Interviewer: The target is a nitroreductase from Chloroflexota, possibly a single domain of it, and the binder is a nanobody.

Target sequence: MNKFGNYLSEVFKENFKLIKYFSKFHLWVLRISKYTFLNSLIGIPVLVLITTGRSSGKERYAPLTYFPDEDSFMIVASNGGNKIPPNWYRNLIKQDLVNVIINNENYKCTYNVLESEEREIAWIKINKIYSKYSEYEEISGRVIPVIKLTPIN

Starting nanobody: QVQLVESGGGLVQAGGSLRLSCAASGYTSSILAMGWFRQAPGKEREGVAAMNLNTGRTLYADSVKGRFTISRDKGKNTVYLQMDSLKPEDTATYYCAAAIRVGVGLLGYQWGQGTQVTVSS

The predicted pose of the binder on its target:
Amino acid sequence: MNKFGNYLSEVFKENFKLIKYFSKFHLWVLRISKYTFLNSLIGIPVLVLITTGRSSGKERYAPLTYFPDEDSFMIVASNGGNKIPPNWYRNLIKQDLVNVIINNENYKCTYNVLESEEREIAWIKINKIYSKYSEYEEISGRVIPVIKLTPIN
Amino acid sequence: QVQLVESGGGLVQAGGSLRLSCAASGYTSSILAMGWFRQAPGKEREGVAAMNLNTGRTLYADSVKGRFTISRDKGKNTVYLQMDSLKPEDTATYYCAAAIRVGVGLLGYQWGQGTQVTVSS
Repeated sequence: MNKFGNYLSEVFKENFKLIKYFSKFHLWVLRISKYTFLNSLIGIPVLVLITTGRSSGKERYAPLTYFPDEDSFMIVASNGGNKIPPNWYRNLIKQDLVNVIINNENYKCTYNVLESEEREIAWIKINKIYSKYSEYEEISGRVIPVIKLTPIN
Repeated sequence: QVQLVESGGGLVQAGGSLRLSCAASGYTSSILAMGWFRQAPGKEREGVAAMNLNTGRTLYADSVKGRFTISRDKGKNTVYLQMDSLKPEDTATYYCAAAIRVGVGLLGYQWGQGTQVTVSS
């Protein structure tokens, strides 16, 4: 785990420019496999977040790792340490509700961008699973948002 | 940092066969999956086949099942697309794609330049 995490950190620094906002390949393999192909990344499960593009009005699909928390799911707007938040986050904060697909099932969710003590507790929990998020925060020069998605259905 | 180079395209008669190759170079140890997409003139790019490089699991579009086979070189990050029983509707530019792990919750995606496949009737 620590050697693998350190390797990923090295690769991240070298491959920072490979990060893409849209993932046609990943979305296709998830869809055609009914969410059983690339549905986890290094042991951390993946959901598909569906937002409305803030400029285009079109549906946008983002495969993201997530962290279960009781009846909710937490996602992290790290964008790999990029100074600019990911497009899915910038879309999400313009909406009241979002849809997610988990294990080939659609959920309508409210969301909460965690603040203060709640954010710090979540941050510690998430970093126990993947400790490189703190490095991403340093590189980004911003406080990385942690979002709690709560299903309403 | 990861480069994908396709080869093996060409002109072939309907019912014929072609084998496409995609060689990955650079930081290839981070590649999770490789696959093939295609784009015919006036159409959107569509998935054709993919392989999980860790498990060997394969996926195919319904339109190519039983005719196309994705495979890989043992110990190398080169994947192949064996295309048999080709039809004129398989005419397209074929693109290699890779999903690359760059961090937790973070993927990079790389595409090749494409190779033309033309199937004449």

What is the site like?

Designer: It is a largely hydrophobic surface of helices and loops, rich in aromatic residues. Every verdict here on binding comes from calculation, as does every structure; nothing is measured. Nanobody residues are numbered sequentially.

Interviewer: Take the mutation V102I, in CDR3.

Designer: Val102 grazes the target's Phe12, Asn15, Ile19 and Tyr136. The change is predicted to be neutral, so we keep the starting design. Isoleucine finds no lasting contact, which suggests its extra carbon adds little.

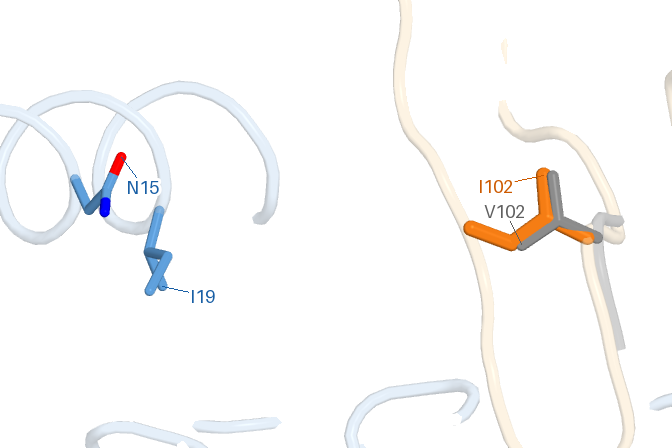
V102I near the target's Asn15 and Ile19, with the old side chain gray, the new one orange and target residues blue. These views use one predicted model apiece and draw its polar contacts as dashes; the text counts only contacts that most of the models share.

Interviewer: What about R57K, in CDR2?

Designer: Arg57 hydrogen-bonds to the target's Thr36, including its backbone, and lies against the target's Phe37. Lysine is predicted to bind worse, and the complex cannot be modelled reliably. It keeps the charge, so arginine's flat, hydrogen-bonding guanidinium group may be what matters.

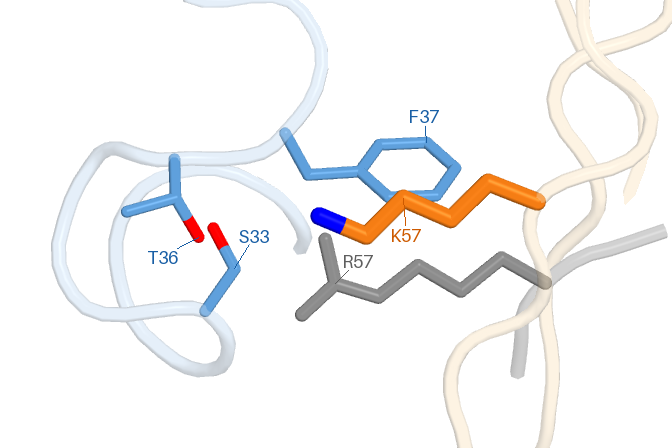
R57K with the target's Ser33, Thr36 and Phe37.

Interviewer: And R101F, in CDR3?

Designer: Arg101 rests on the target's Ile42. This design is expected to be a stronger binder and becomes the running best. Phe101 keeps that contact, while the nanobody's Val104 gains one with the target's Thr65. A nonpolar ring probably suits isoleucine better than a charged group does.

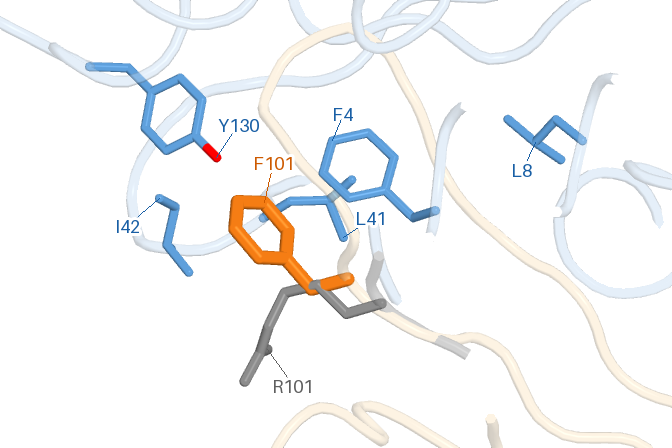
R101F with the target's Leu41, Ile42 and Tyr130.

Interviewer: How does G103V/V104T/Y109P fare?

Designer: In CDR3, Gly103 skims the target's Tyr130 and Tyr136, and Val104 meets its Ile42, Ile44, Thr65 and Tyr130. Tyr109 contacts the target's Phe22, Ser23 and His26, hydrogen-bonding to the last. The combination is strongly disfavored by the calculation and has no dependable placement. Stiffening the loop or adding polarity could hurt, but the effects cannot be separated.

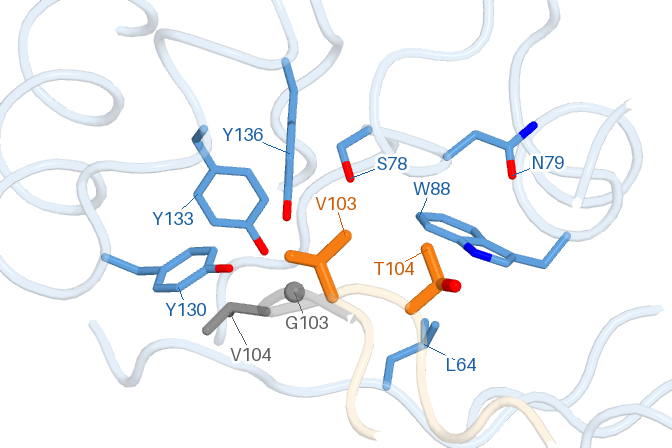
V104T and G103V, overlaid on the earlier pose, near the target's Tyr130, Tyr133 and Tyr136.

Interviewer: What does L59M do in CDR2?

Designer: Leu59 nestles among the target's Val29, Ile32, Ser33 and Phe37. Methionine is predicted to bind much worse, leaving the binding mode uncertain. Both are hydrophobic, so leucine's compact, branched shape may be important.

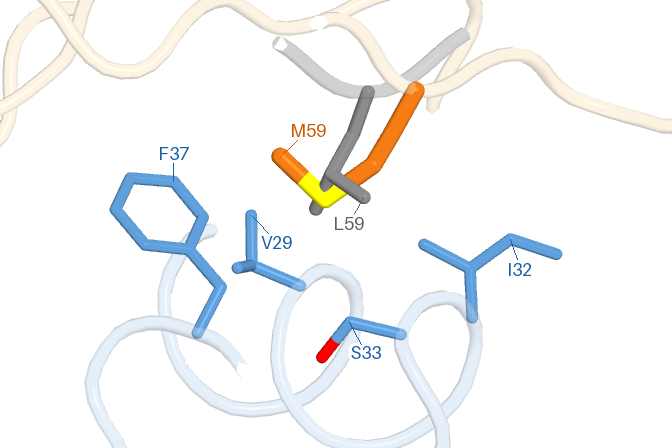
L59M with the target's Val29, Ile32, Ser33 and Phe37.

Interviewer: What about Y109L?

Designer: Tyr109 lies along the target's Phe22, Ser23 and His26, with that hydrogen bond to His26. The mutation is predicted to stabilize the complex greatly, giving a new running best. Leu109 sits against the target's Tyr21 and Phe25 instead. The nanobody's Val102 reaches the target's Tyr7, Leu107 reaches Phe22, and the Val104 backbone hydrogen-bonds to Tyr136. Contacts with the target's Lys24 and Ile44 are lost. Leucine seems to let CDR3 settle into a better fit.

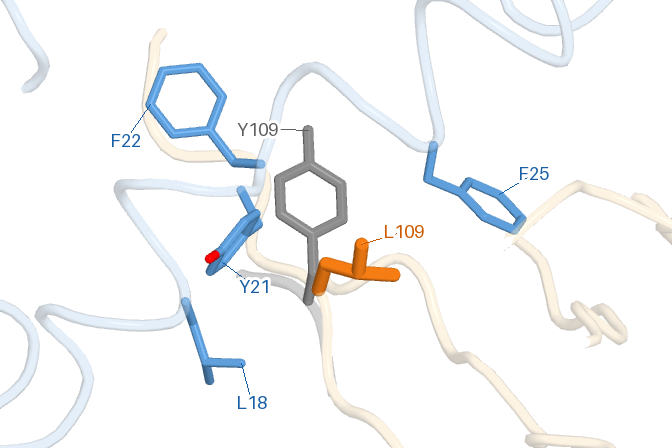
Y109L, with the old binder overlaid on the new pose, beside the target's Leu18, Tyr21, Phe22 and Phe25.

Interviewer: And L32M, in CDR1?

Designer: Leu32 only brushes the target's Leu41. Predicted binding is about the same, so leucine stays. Met32 brushes the target's Leu38, and CDR3 gains some contacts while losing others. The position appears peripheral in this design.

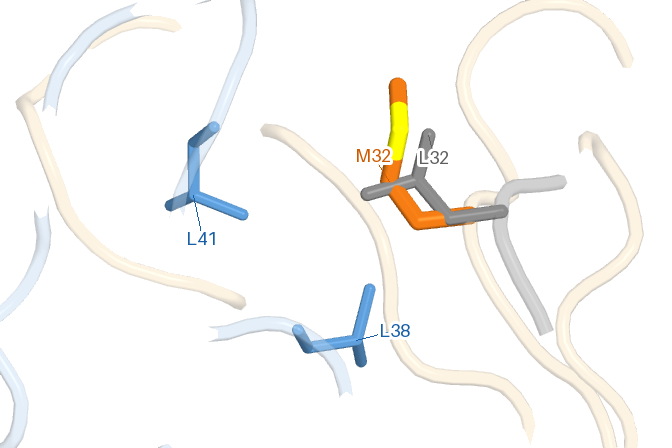
L32M near the target's Leu38 and Leu41.

Interviewer: How about G35R, also in CDR1?

Designer: Gly35 lies just within reach of the target's Phe25. Arginine is expected to make a far weaker binder, with no trustworthy model of the complex. A long, charged side chain probably crowds this aromatic patch.

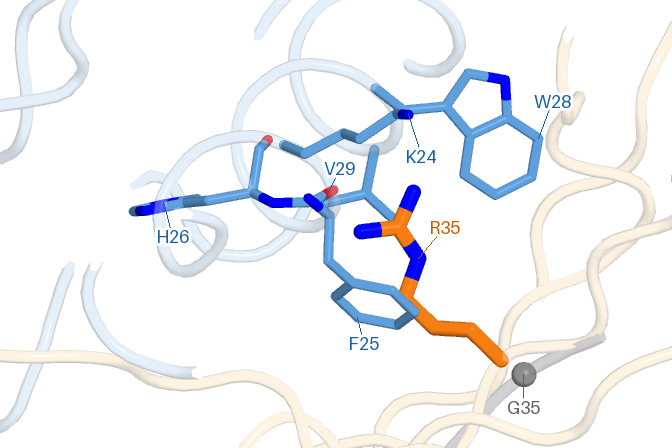
G35R, overlaid on the earlier pose, near the target's Phe25, Trp28 and Val29.

Interviewer: What happens with G105R, in CDR3?

Designer: Gly105 makes light contact with the target's Asn79 and Gly80. The mutation is predicted to be highly deleterious, and the nanobody's position becomes unclear. The loop may need glycine's small size or backbone freedom.

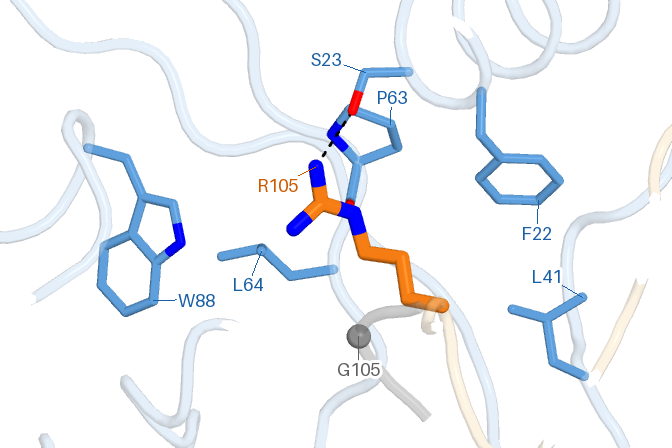
G105R with the target's Phe22, Leu41, Pro63 and Leu64.

Interviewer: And L59F?

Designer: Leu59 still sits among the target's Val29, Ile32, Ser33 and Phe37. The calculation heavily disfavors phenylalanine and settles on no convincing arrangement. A rigid ring may fit poorly where leucine sits comfortably.

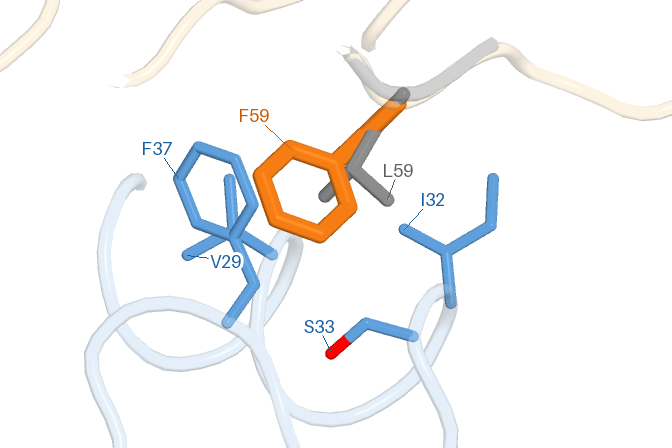
L59F, overlaid on the earlier pose, with the target's Val29, Ile32, Ser33 and Phe37.

Interviewer: What about L59Y?

Designer: It replaces the same leucine, with the same neighbors. This design is predicted to bind far worse, again without a reliable model. Methionine and both aromatics fare poorly, which points to a need for leucine's shape beyond simple hydrophobicity.

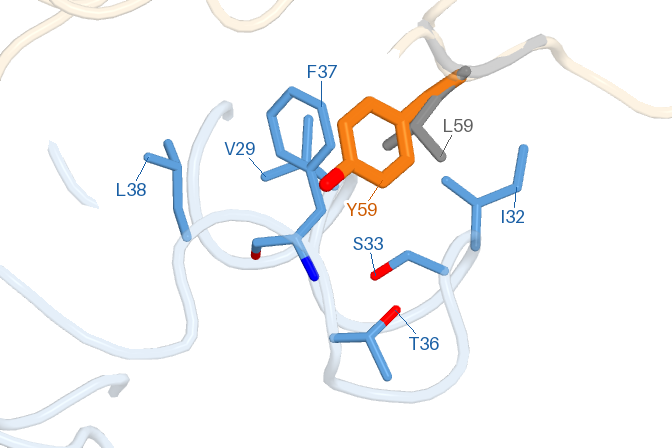
L59Y, overlaid on the earlier pose, with the target's Val29, Ile32, Thr36 and Phe37.

Interviewer: Take L106I/L107G/G108Y, all in CDR3.

Designer: Leu106 contacts the target's Leu8, Phe12 and Gly80, Leu107 leans on its Phe22, and Gly108 grazes its Leu18 and Phe22. Together the mutations are predicted to be highly beneficial, and all join the running best. Ile106 meets the target's Phe12, Ile19 and Gly80, while Gly107 makes only faint contact. Tyr108 spreads across the target's Val11, Asn15, Leu18 and Ile19, and the nanobody's Leu32 now reaches Phe22. Moving bulk from position 107 to 108 may cover the helix better, though this design cannot apportion the credit.

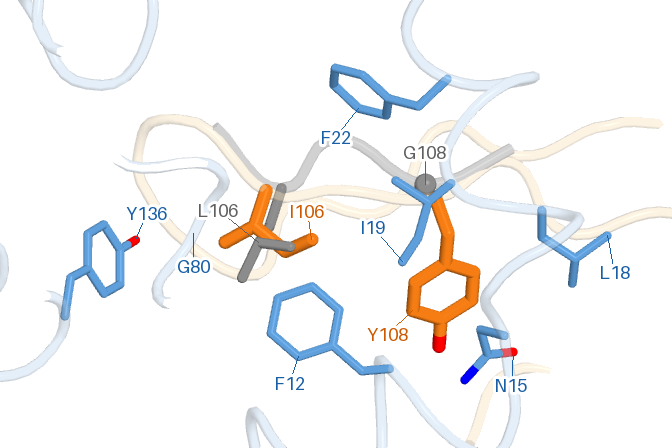
L106I and G108Y with the target's Phe12, Asn15, Leu18 and Ile19.

Interviewer: What if I106L restores the leucine?

Designer: Ile106 touches the target's Phe12, Ile19 and Gly80. The reversal is predicted to be neutral, and we keep isoleucine. Leucine touches the same residues, so the earlier gain probably comes from L107G, G108Y or both.

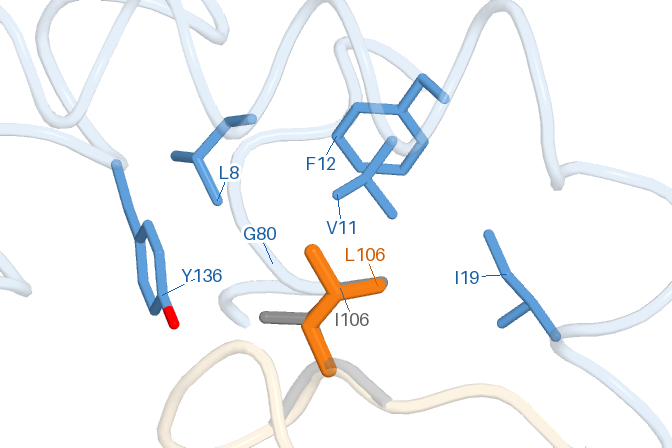
I106L with the target's Phe12, Ile19 and Gly80.

Interviewer: And G105F/I106L/L109F?

Designer: Gly105 skims the target's Asn79 and Gly80, and Ile106 has the contacts just described. Leu109 rests against the target's Tyr21 and Phe25 and forms a backbone-to-backbone hydrogen bond with its Leu18. This design is expected to be a much weaker binder, and its placement is unresolved. Since I106L alone is neutral, either new ring, or both, may be too bulky.

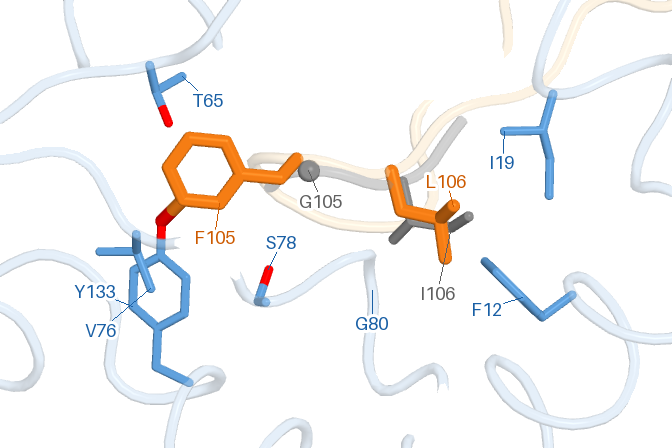
I106L and G105F with the target's Phe12, Ile19, Thr65 and Gly80.

Interviewer: How does F101Y compare?

Designer: Phe101 sits against the target's Ile42. Tyrosine is predicted to destabilize the complex, so phenylalanine stays. Tyr101 keeps that contact and adds the target's Phe22 and Leu41, while the nanobody's Ile106 loses the target's Ile19. The contacts alone don't explain the result, but a hydroxyl may be unwelcome among these nonpolar neighbors.

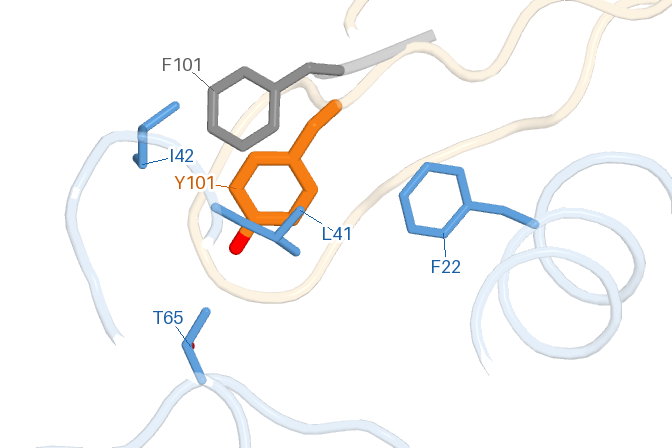
F101Y with the target's Phe22, Leu41, Ile42 and Thr65.

Interviewer: Which design is best overall?

Designer: The one carrying R101F/L106I/L107G/G108Y/Y109L. It is predicted to bind far better than the starting nanobody, and its interface is modelled with confidence.

Final sequence: QVQLVESGGGLVQAGGSLRLSCAASGYTSSILAMGWFRQAPGKEREGVAAMNLNTGRTLYADSVKGRFTISRDKGKNTVYLQMDSLKPEDTATYYCAAAIFVGVGIGYLQWGQGTQVTVSS

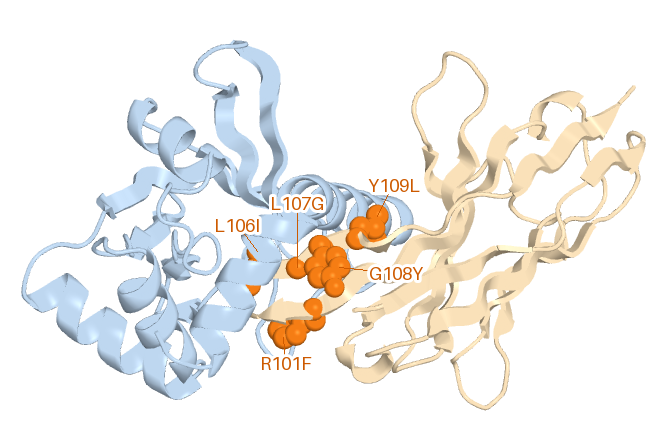
The final complex, with the target pale blue, the binder pale orange and side chains that differ from the start as orange spheres.

Interviewer: What does this target want from a binder?

Designer: The predictions favor well-fitted hydrophobic contacts. In CDR3, that means phenylalanine at 101 against the target's Ile42, isoleucine or leucine at 106 against Phe12 and Ile19, and leucine at 109 against Tyr21 and Phe25. They also favor Gly107 paired with Tyr108, whose ring covers the target's helix from Val11 to Ile19. Val104 adds nonpolar contacts and backbone hydrogen bonds to the target's Tyr130 and Tyr136.

In CDR2, they favor arginine at 57 for the target's Thr36 and Phe37, and leucine at 59 beside Val29 and Ile32. The nanobody's Ala33, Phe37, Ala50 and Ala99 surround the target's Phe25, though their roles are untested.

They argue against lysine at 57, methionine or aromatics at 59, polar groups at 101, and arginine in place of Gly35 or Gly105. Where the fit looks close, shape seems to count as much as hydrophobicity.